Side-chain changes in a minibinder against the acetolactate synthase small subunit

Our target is the acetolactate synthase small subunit from Pseudomonadota: MDQKKYKSMKRIISILIENKPGALARVVGLFHQRGYNIETLNVGPVFDGSYSRMTVTTRGTESDVEQITKQINKIIDVIKVSDLTEGEHHEYEFILAKFKHTDKILKTLKALNGKIHEKNKEAMVMSAWGSSSEIELAIKTIGKTNLIELVRSGSLGLHEGIKVLKI

Our starting minibinder is: GGGDDDEELAERRRFYEVTLNALEPVAAYVARKLRENPEDLTDEDREFYEFYLSFQDSYRALN

Structure prediction before any mutation:
Amino acid sequence: MDQKKYKSMKRIISILIENKPGALARVVGLFHQRGYNIETLNVGPVFDGSYSRMTVTTRGTESDVEQITKQINKIIDVIKVSDLTEGEHHEYEFILAKFKHTDKILKTLKALNGKIHEKNKEAMVMSAWGSSSEIELAIKTIGKTNLIELVRSGSLGLHEGIKVLKI
Amino acid sequence: GGGDDDEELAERRRFYEVTLNALEPVAAYVARKLRENPEDLTDEDREFYEFYLSFQDSYRALN
Repeated sequence: MDQKKYKSMKRIISILIENKPGALARVVGLFHQRGYNIETLNVGPVFDGSYSRMTVTTRGTESDVEQITKQINKIIDVIKVSDLTEGEHHEYEFILAKFKHTDKILKTLKALNGKIHEKNKEAMVMSAWGSSSEIELAIKTIGKTNLIELVRSGSLGLHEGIKVLKI
Repeated sequence: GGGDDDEELAERRRFYEVTLNALEPVAAYVARKLRENPEDLTDEDREFYEFYLSFQDSYRALN
């Protein structure tokens, strides 16, 4: 119970917005203006392309998320916003990593559903995916300087079960 | 100082890096439109691109 009162608690927010550049800028601008951090951000079109879904992970109290959620809802282009943290949800992040072959990096990424896409004398390219915590630990274990290049998708999140975030 | 400033700076850098990465596809789309079909630019496009450039400048100033 008390562990959710501190600002170090991870929050996962899903936002359905109109697929317009200005809508995206206004949502991101709100986080910036209010001083909320963004640890991961994923944005992509939903099925019909008229809307985009944002998944934002951040740290804050329940009160902080309630406040930012209220402000996000005031943006005219925002269709719906939900704090996935409250309930059961699925969360994953996809990465692509380029690195000079070492067994440690290979094993670390293989443990995260890793797949080799390119291998030559100079470098390897692998994909991997897992929860945001698993990805963060893997990057820390590997050491950022041991990667030639890292591309992260940002977390994607869905409510568990039949609950949906739609119009 | 030292260590505390490094952690705070790392958090700020992450905020900008994560955000710029997510915004980049839209920025590329608007930049292409500006180069090739500037008549098709909307006020939404301009608002976004000005925000994006300002955000990039803030990130660069952090370094």

Every structure and every effect described here comes from computational prediction, not from measurement.

1. We begin with S58E, in the binder's second helix, where the serine has no steady contact with the target. As far as predicted binding goes, the change is beneficial, and this candidate becomes the current lead. The glutamate forms a hydrogen bond to target H32. Meanwhile, binder Y16 gives up its own hydrogen bond to that histidine, and binder F15 loses contact with target N37. The longer side chain probably reaches a partner that serine cannot.

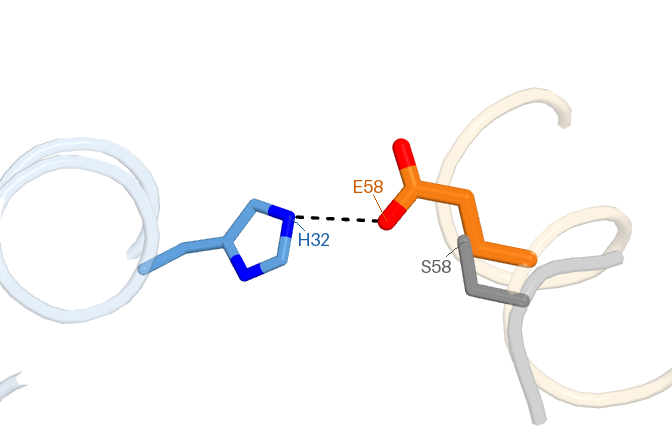
S58E beside target H32, with the old side chain in gray, the new one in orange and the target residue in blue. These views use one predicted model apiece and draw its polar contacts as dashes; some don't hold up in repeat predictions, and the text doesn't count them.

2. Next is F48G, also in the second helix, where the phenylalanine rests against target P21 and A25. Predicted binding by this variant trails far behind that of the current lead, so F48 stays. The candidate cannot be placed reliably on the target, which leaves no new contacts to inspect. Glycine removes the whole nonpolar side chain and tends to loosen helices, and either effect could matter.

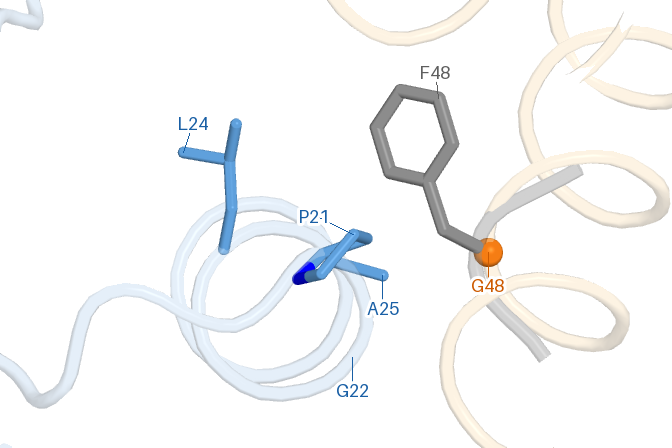
F48G, overlaid on the earlier design's pose, with target P21, G22, L24 and A25.

3. D45E lengthens a second-helix aspartate that only grazes target P21. Predicted affinity goes down, and we keep the aspartate. The glutamate carries the same charge and brushes P21 just as lightly, so the contacts do not explain the loss.

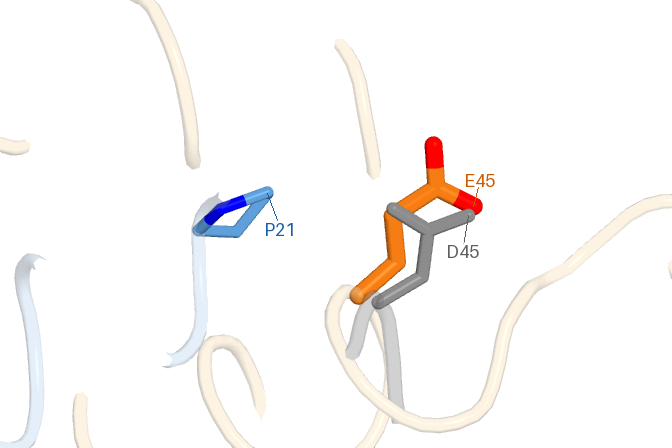
D45E beside target P21.

4. D45Y puts an aromatic ring in place of that same aspartate at the edge of target P21. Following this change, the binder is expected to bind much more weakly, and the current lead stands. No dependable binding arrangement emerges. Both replacements are larger than aspartate, so room may be limited here, although such a faint original contact is thin evidence for that.

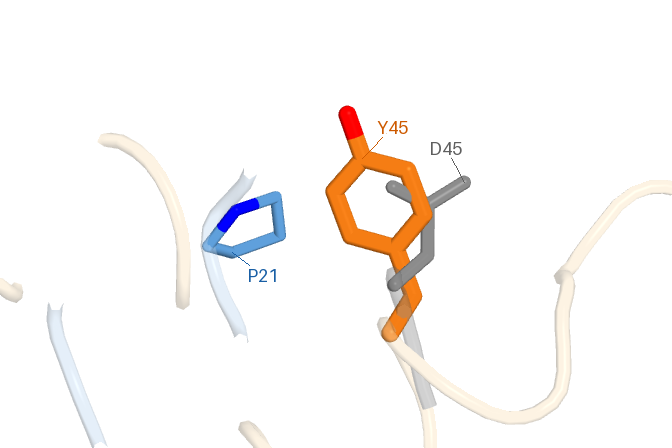
D45Y beside target P21.

5. F48I exchanges the ring lying on target P21 and A25 for a branched aliphatic side chain. With it in place, the binder is predicted to bind far worse, so the change is dropped. Its position on the target is uncertain. Isoleucine is hydrophobic too, which suggests that this patch depends on the reach or flat shape of phenylalanine as well as its nonpolar character.

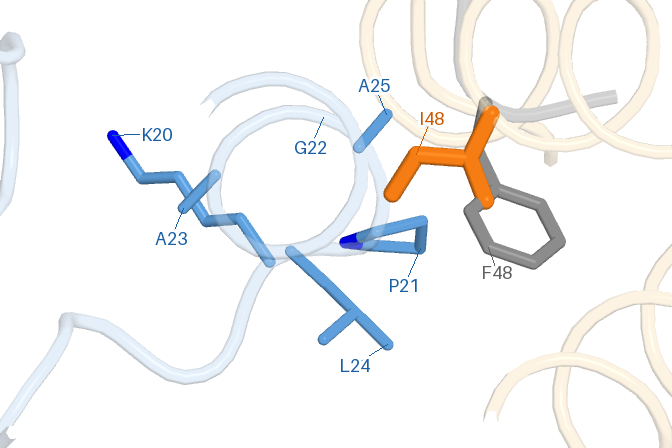
F48I, overlaid on the earlier design's pose, with the target stretch from K20 to A25.

6. F48A trims the same ring, the partner of target P21 and A25, back to a methyl group. Carrying this change, the modelled complex appears much less stable than the current lead, and we again keep F48. No convincing placement is found. Because alanine is a good helix former, lost packing now looks a better common explanation for this position than a loosened helix.

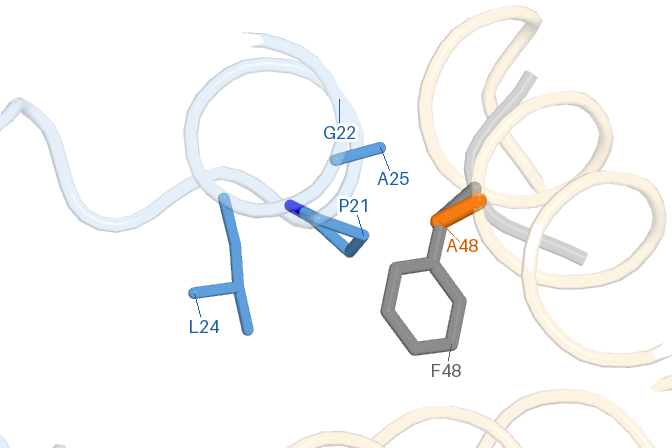
F48A, overlaid on the earlier design's pose, with target P21, G22, L24 and A25.

7. Further along the second helix, F55S replaces a phenylalanine that leans on target H32. For predicted binding, the change is strongly detrimental, and it is not carried forward. The modelled complex is too uncertain to read contacts from. A small polar serine probably cannot supply the nonpolar surface that sits against the histidine ring.

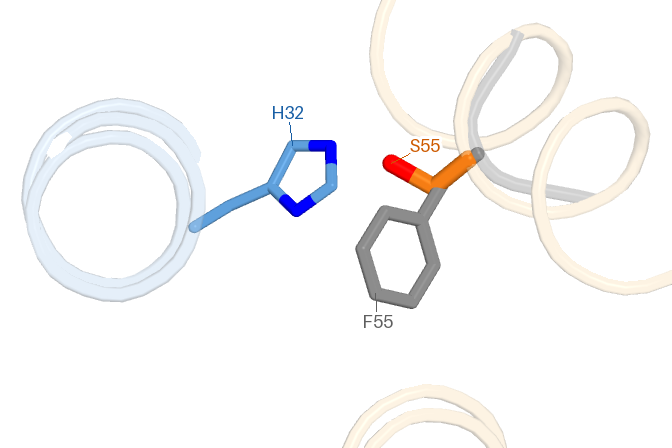
F55S, overlaid on the earlier design's pose, with target H32.

8. E58T replaces the binder glutamate that hydrogen-bonds to target H32. Computed binding by this variant falls well short of the current lead's, so E58 remains. We get no trustworthy view of its interface. Threonine, like the original serine, is probably too short to reach the histidine, and its branching next to the backbone may also suit the helix poorly.

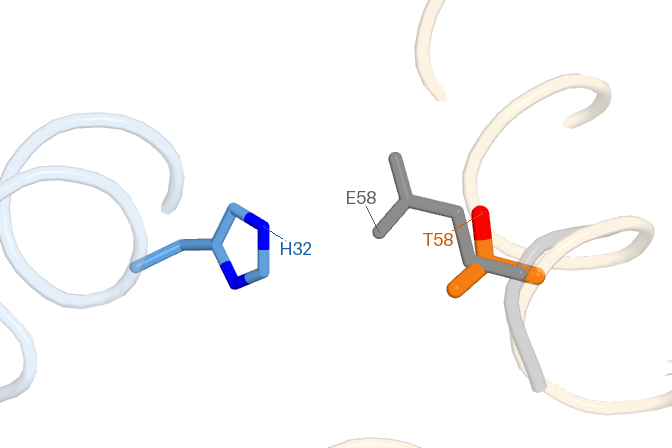
E58T beside target H32.

9. We move to the binder's first helix for Y16Q, where the tyrosine lies against target H32. Predicted affinity drops sharply, and the current lead is unchanged. The candidate has no well-defined position on the target. Glutamine can form hydrogen bonds but has no ring, so the tyrosine's broad packing surface is plausibly what counts here.

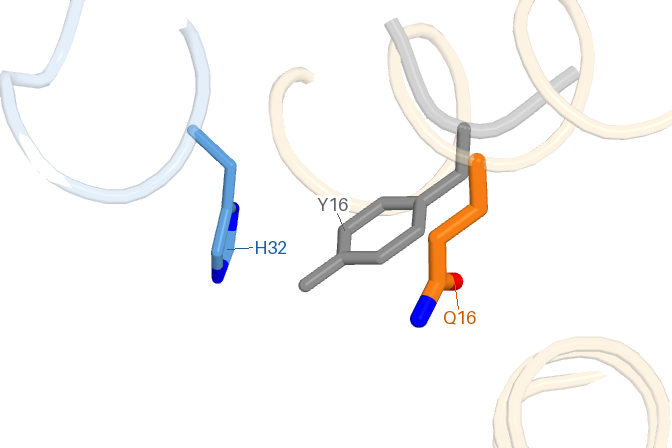
Y16Q beside target H32.

10. L23Y changes a first-helix leucine that meets another leucine, target L24. After this change, the binder is predicted to hold the target far more weakly, and we retain L23. The new contacts cannot be assigned with confidence. Tyrosine is longer, more rigid and tipped with a hydroxyl, so it may fit badly into a close aliphatic contact.

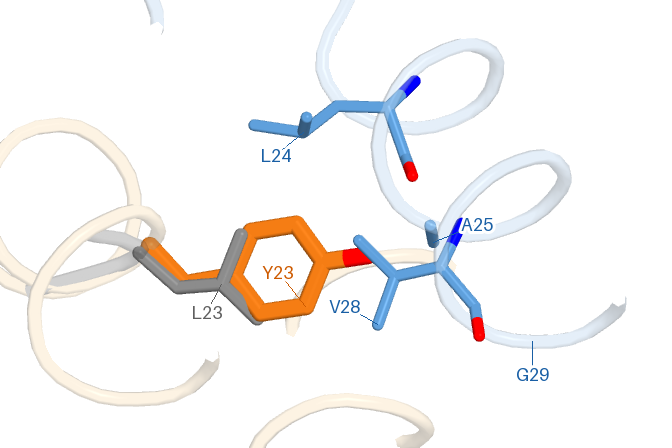
L23Y, overlaid on the earlier design's pose, with target L24, A25, V28 and G29.

11. F15I alters a first-helix phenylalanine that touches both H32 and I38 of the target. With isoleucine in place, the binder is expected to bind much worse, and the candidate is set aside. How it would sit on the target is unresolved. The ring spans from a target helix to the adjoining loop, a distance that a shorter, branched side chain probably cannot cover.

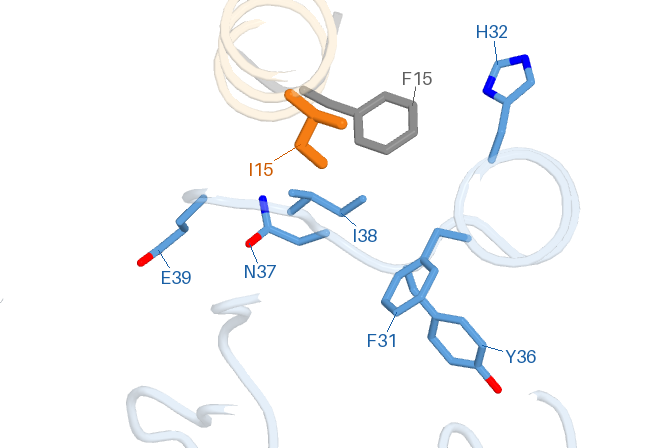
F15I, overlaid on the earlier design's pose, with target F31, H32 and Y36 through E39.

12. V18W enlarges a first-helix valine that nestles against the target strand at E39, T40 and L41. With this change, the predicted complex looks far less stable than the current lead, so V18 stays. No reliable bound arrangement is found. Our likely explanation is steric: if the helix runs close to the strand here, tryptophan would force the two apart.

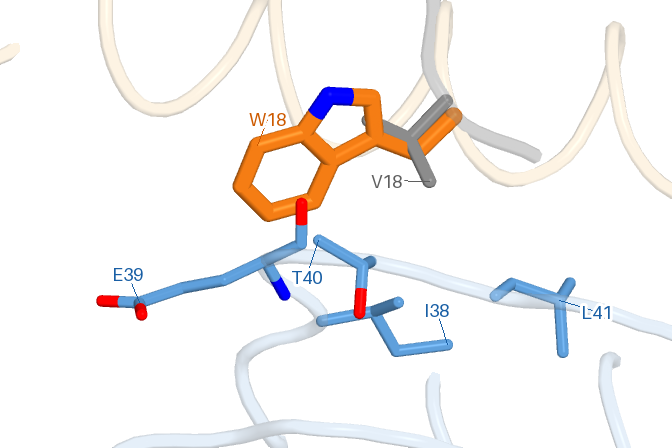
V18W, overlaid on the earlier design's pose, with target I38, E39, T40 and L41.

13. Back in the second helix, E44D shortens a glutamate with several target neighbors. It touches K20 and G22, hydrogen-bonds to the G22 backbone, forms a salt bridge with R26 and sits near the like charge of D77. In terms of predicted binding, the change is beneficial, and this candidate, which also carries S58E, becomes the current lead. Aspartate keeps the K20 contact, the hydrogen bond and the salt bridge, and is still near D77. Its packing against G22 is lost, while binder V30 gains a contact with target P21. The shorter acid may let this end of the binder settle closer without sacrificing its polar partners.

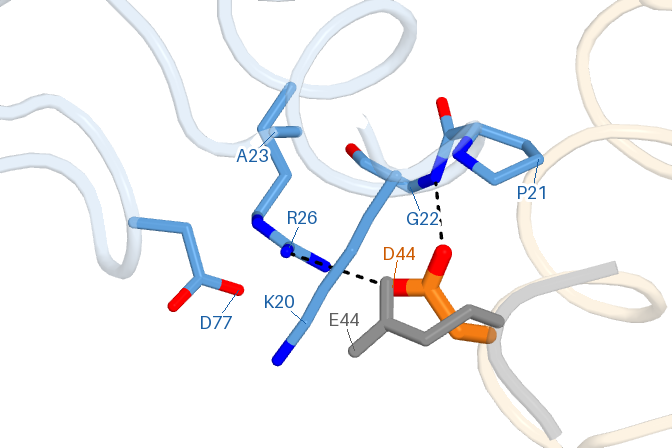
E44D among target K20, P21, G22, A23, R26 and D77.

14. We now see F48G in the D44 background, where the phenylalanine still covers target P21 and A25. Predicted binding by the variant lags far behind that of the current lead, and F48 is kept. Once more, the binder has no clear placement. The aspartate one helical turn away evidently does not make up for the missing ring.

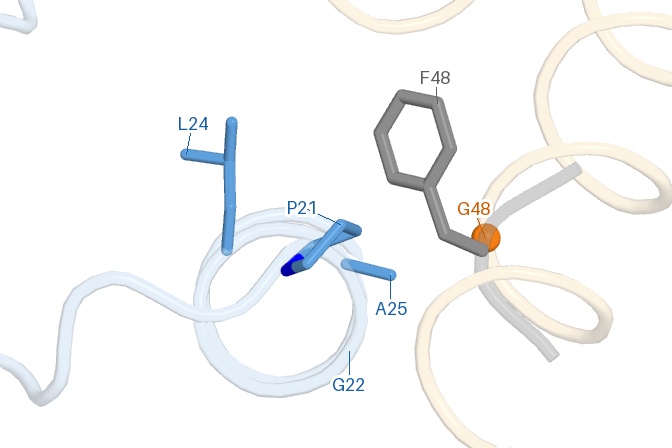
F48G, overlaid on the earlier design's pose, with target P21, G22, L24 and A25.

15. F15V puts a small branched residue where the binder's ring bridges target H32 and I38. Predicted affinity falls, so we stay with phenylalanine. The valine touches target N37 instead of those partners. Binder R14 loses its packing and backbone hydrogen bond with target E39, binder V18 loses target L41, and binder E11 comes near the like charge of target E39. As with isoleucine, the side chain seems too short, and the wider losses suggest that F15 helps seat the first helix along the target strand.

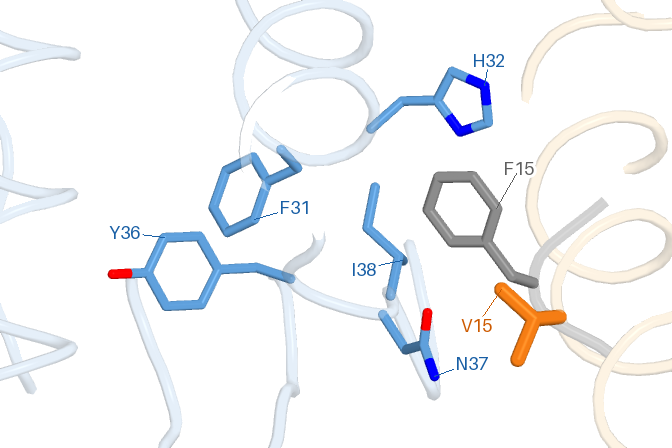
F15V with target F31, H32, Y36, N37 and I38.

16. D44M replaces the binder aspartate that touches target K20, hydrogen-bonds to the G22 backbone and pairs with R26, close to D77. Following this change, binding is computed to be much weaker, and D44 remains. The candidate's interface cannot be pinned down. Methionine would remove any repulsion from target D77, but losing the salt bridge and hydrogen bond, which either acid can provide, probably costs much more.

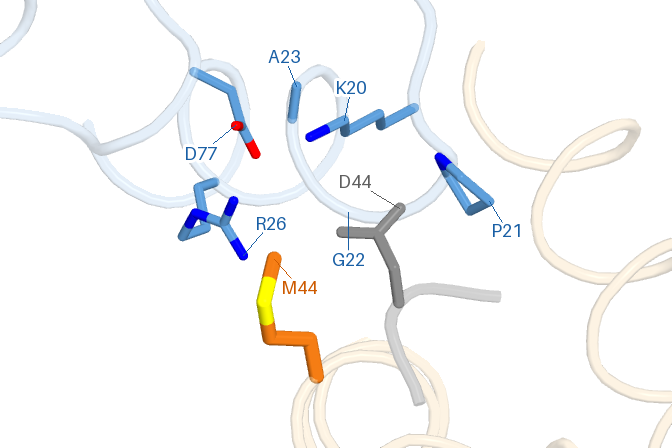
D44M among target K20, P21, G22, A23, R26 and D77.

17. R14Y changes a first-helix arginine that lies against target E39 and hydrogen-bonds to its backbone. The arginine also forms a salt bridge with target E136, near the like charge of target R152. With tyrosine in place, the binder is predicted to bind far worse, and we keep R14. Tyrosine preserves both interactions with E39, but the salt bridge disappears and binder V18 loses contact with target L41. The attraction to E136 thus seems to outweigh the repulsion from R152, though the altered packing may contribute too.

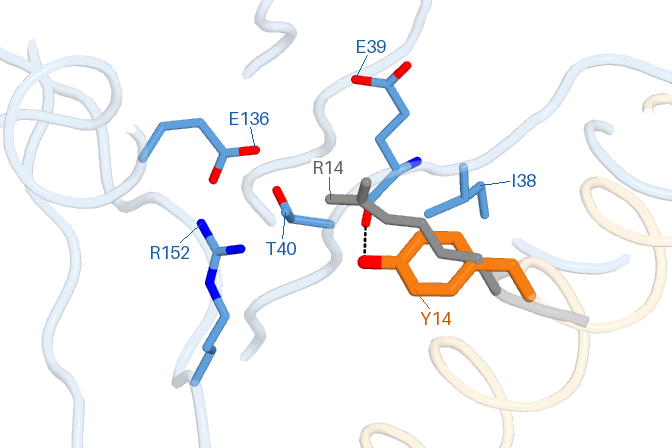
R14Y with target I38, E39, T40, E136 and R152.

18. F55L swaps the second-helix ring resting on target H32 for leucine. Carrying this change, the modelled complex appears much more stable than the current lead, and the candidate takes its place. Leucine sits against the same histidine, so the contacts alone do not explain the gain. Taken with the serine result, this suggests a need for nonpolar bulk, with leucine perhaps fitting more easily among the other binder side chains around H32.

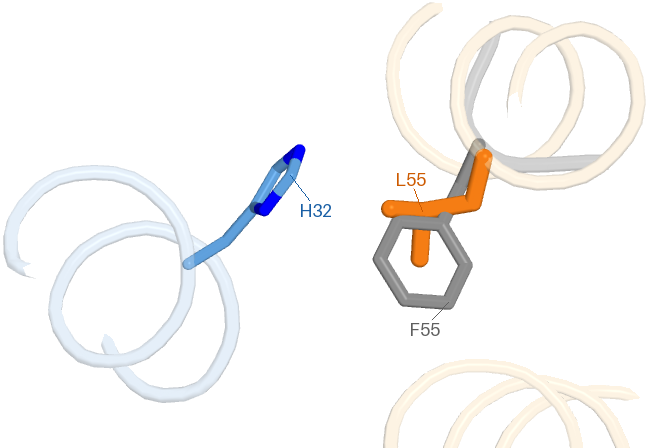
F55L beside target H32.

The best design overall combines S58E, E44D and F55L, and is predicted to bind far better than the start, with a confidently modelled interface. Its sequence is: GGGDDDEELAERRRFYEVTLNALEPVAAYVARKLRENPEDLTDDDREFYEFYLSLQDEYRALN

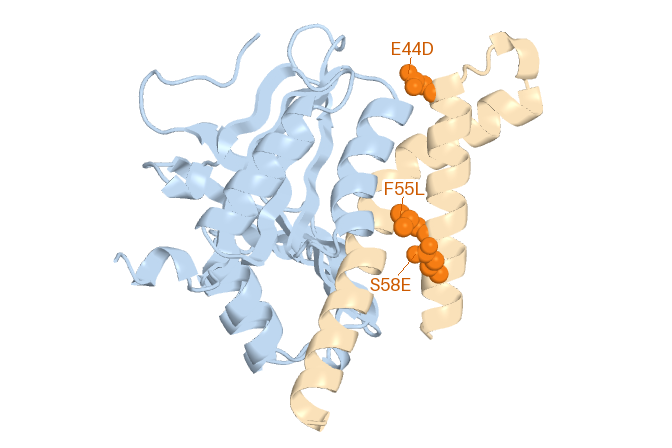
The whole final complex, with the target in pale blue, the binder in pale orange and the side chains changed by E44D, F55L and S58E as orange spheres.

So what does this target want from a binder? Along the target helix that begins at P21, the predictions favor well-fitted nonpolar side chains. Binder F48 covers target P21 and A25, and glycine, alanine and isoleucine are all poor substitutes. At binder position 23, facing target L24, leucine is preferred to tyrosine. Binder T19, V26 and F51 complete this surface in the model, although no candidate tests them.

Around target H32, the predictions favor aromatic rings at binder positions 15 and 16, leucine over phenylalanine or serine at 55, and a glutamate at 58 long enough to form a hydrogen bond. Against the target strand from E39 to L41, they favor a compact valine at binder position 18.

Charged pairs flank this packing. The predictions favor arginine at binder position 14, opposite target E136, and an acid at 44, preferably aspartate, which joins binder E47 in pairing with target R26. They also prefer aspartate at binder position 45, for reasons the contacts leave open. They argue against removing the charges at binder positions 14 and 44, giving up the rings at 15, 16 and 48, placing short polar residues at 55 and 58, and introducing bulky aromatics at 18, 23 and 45.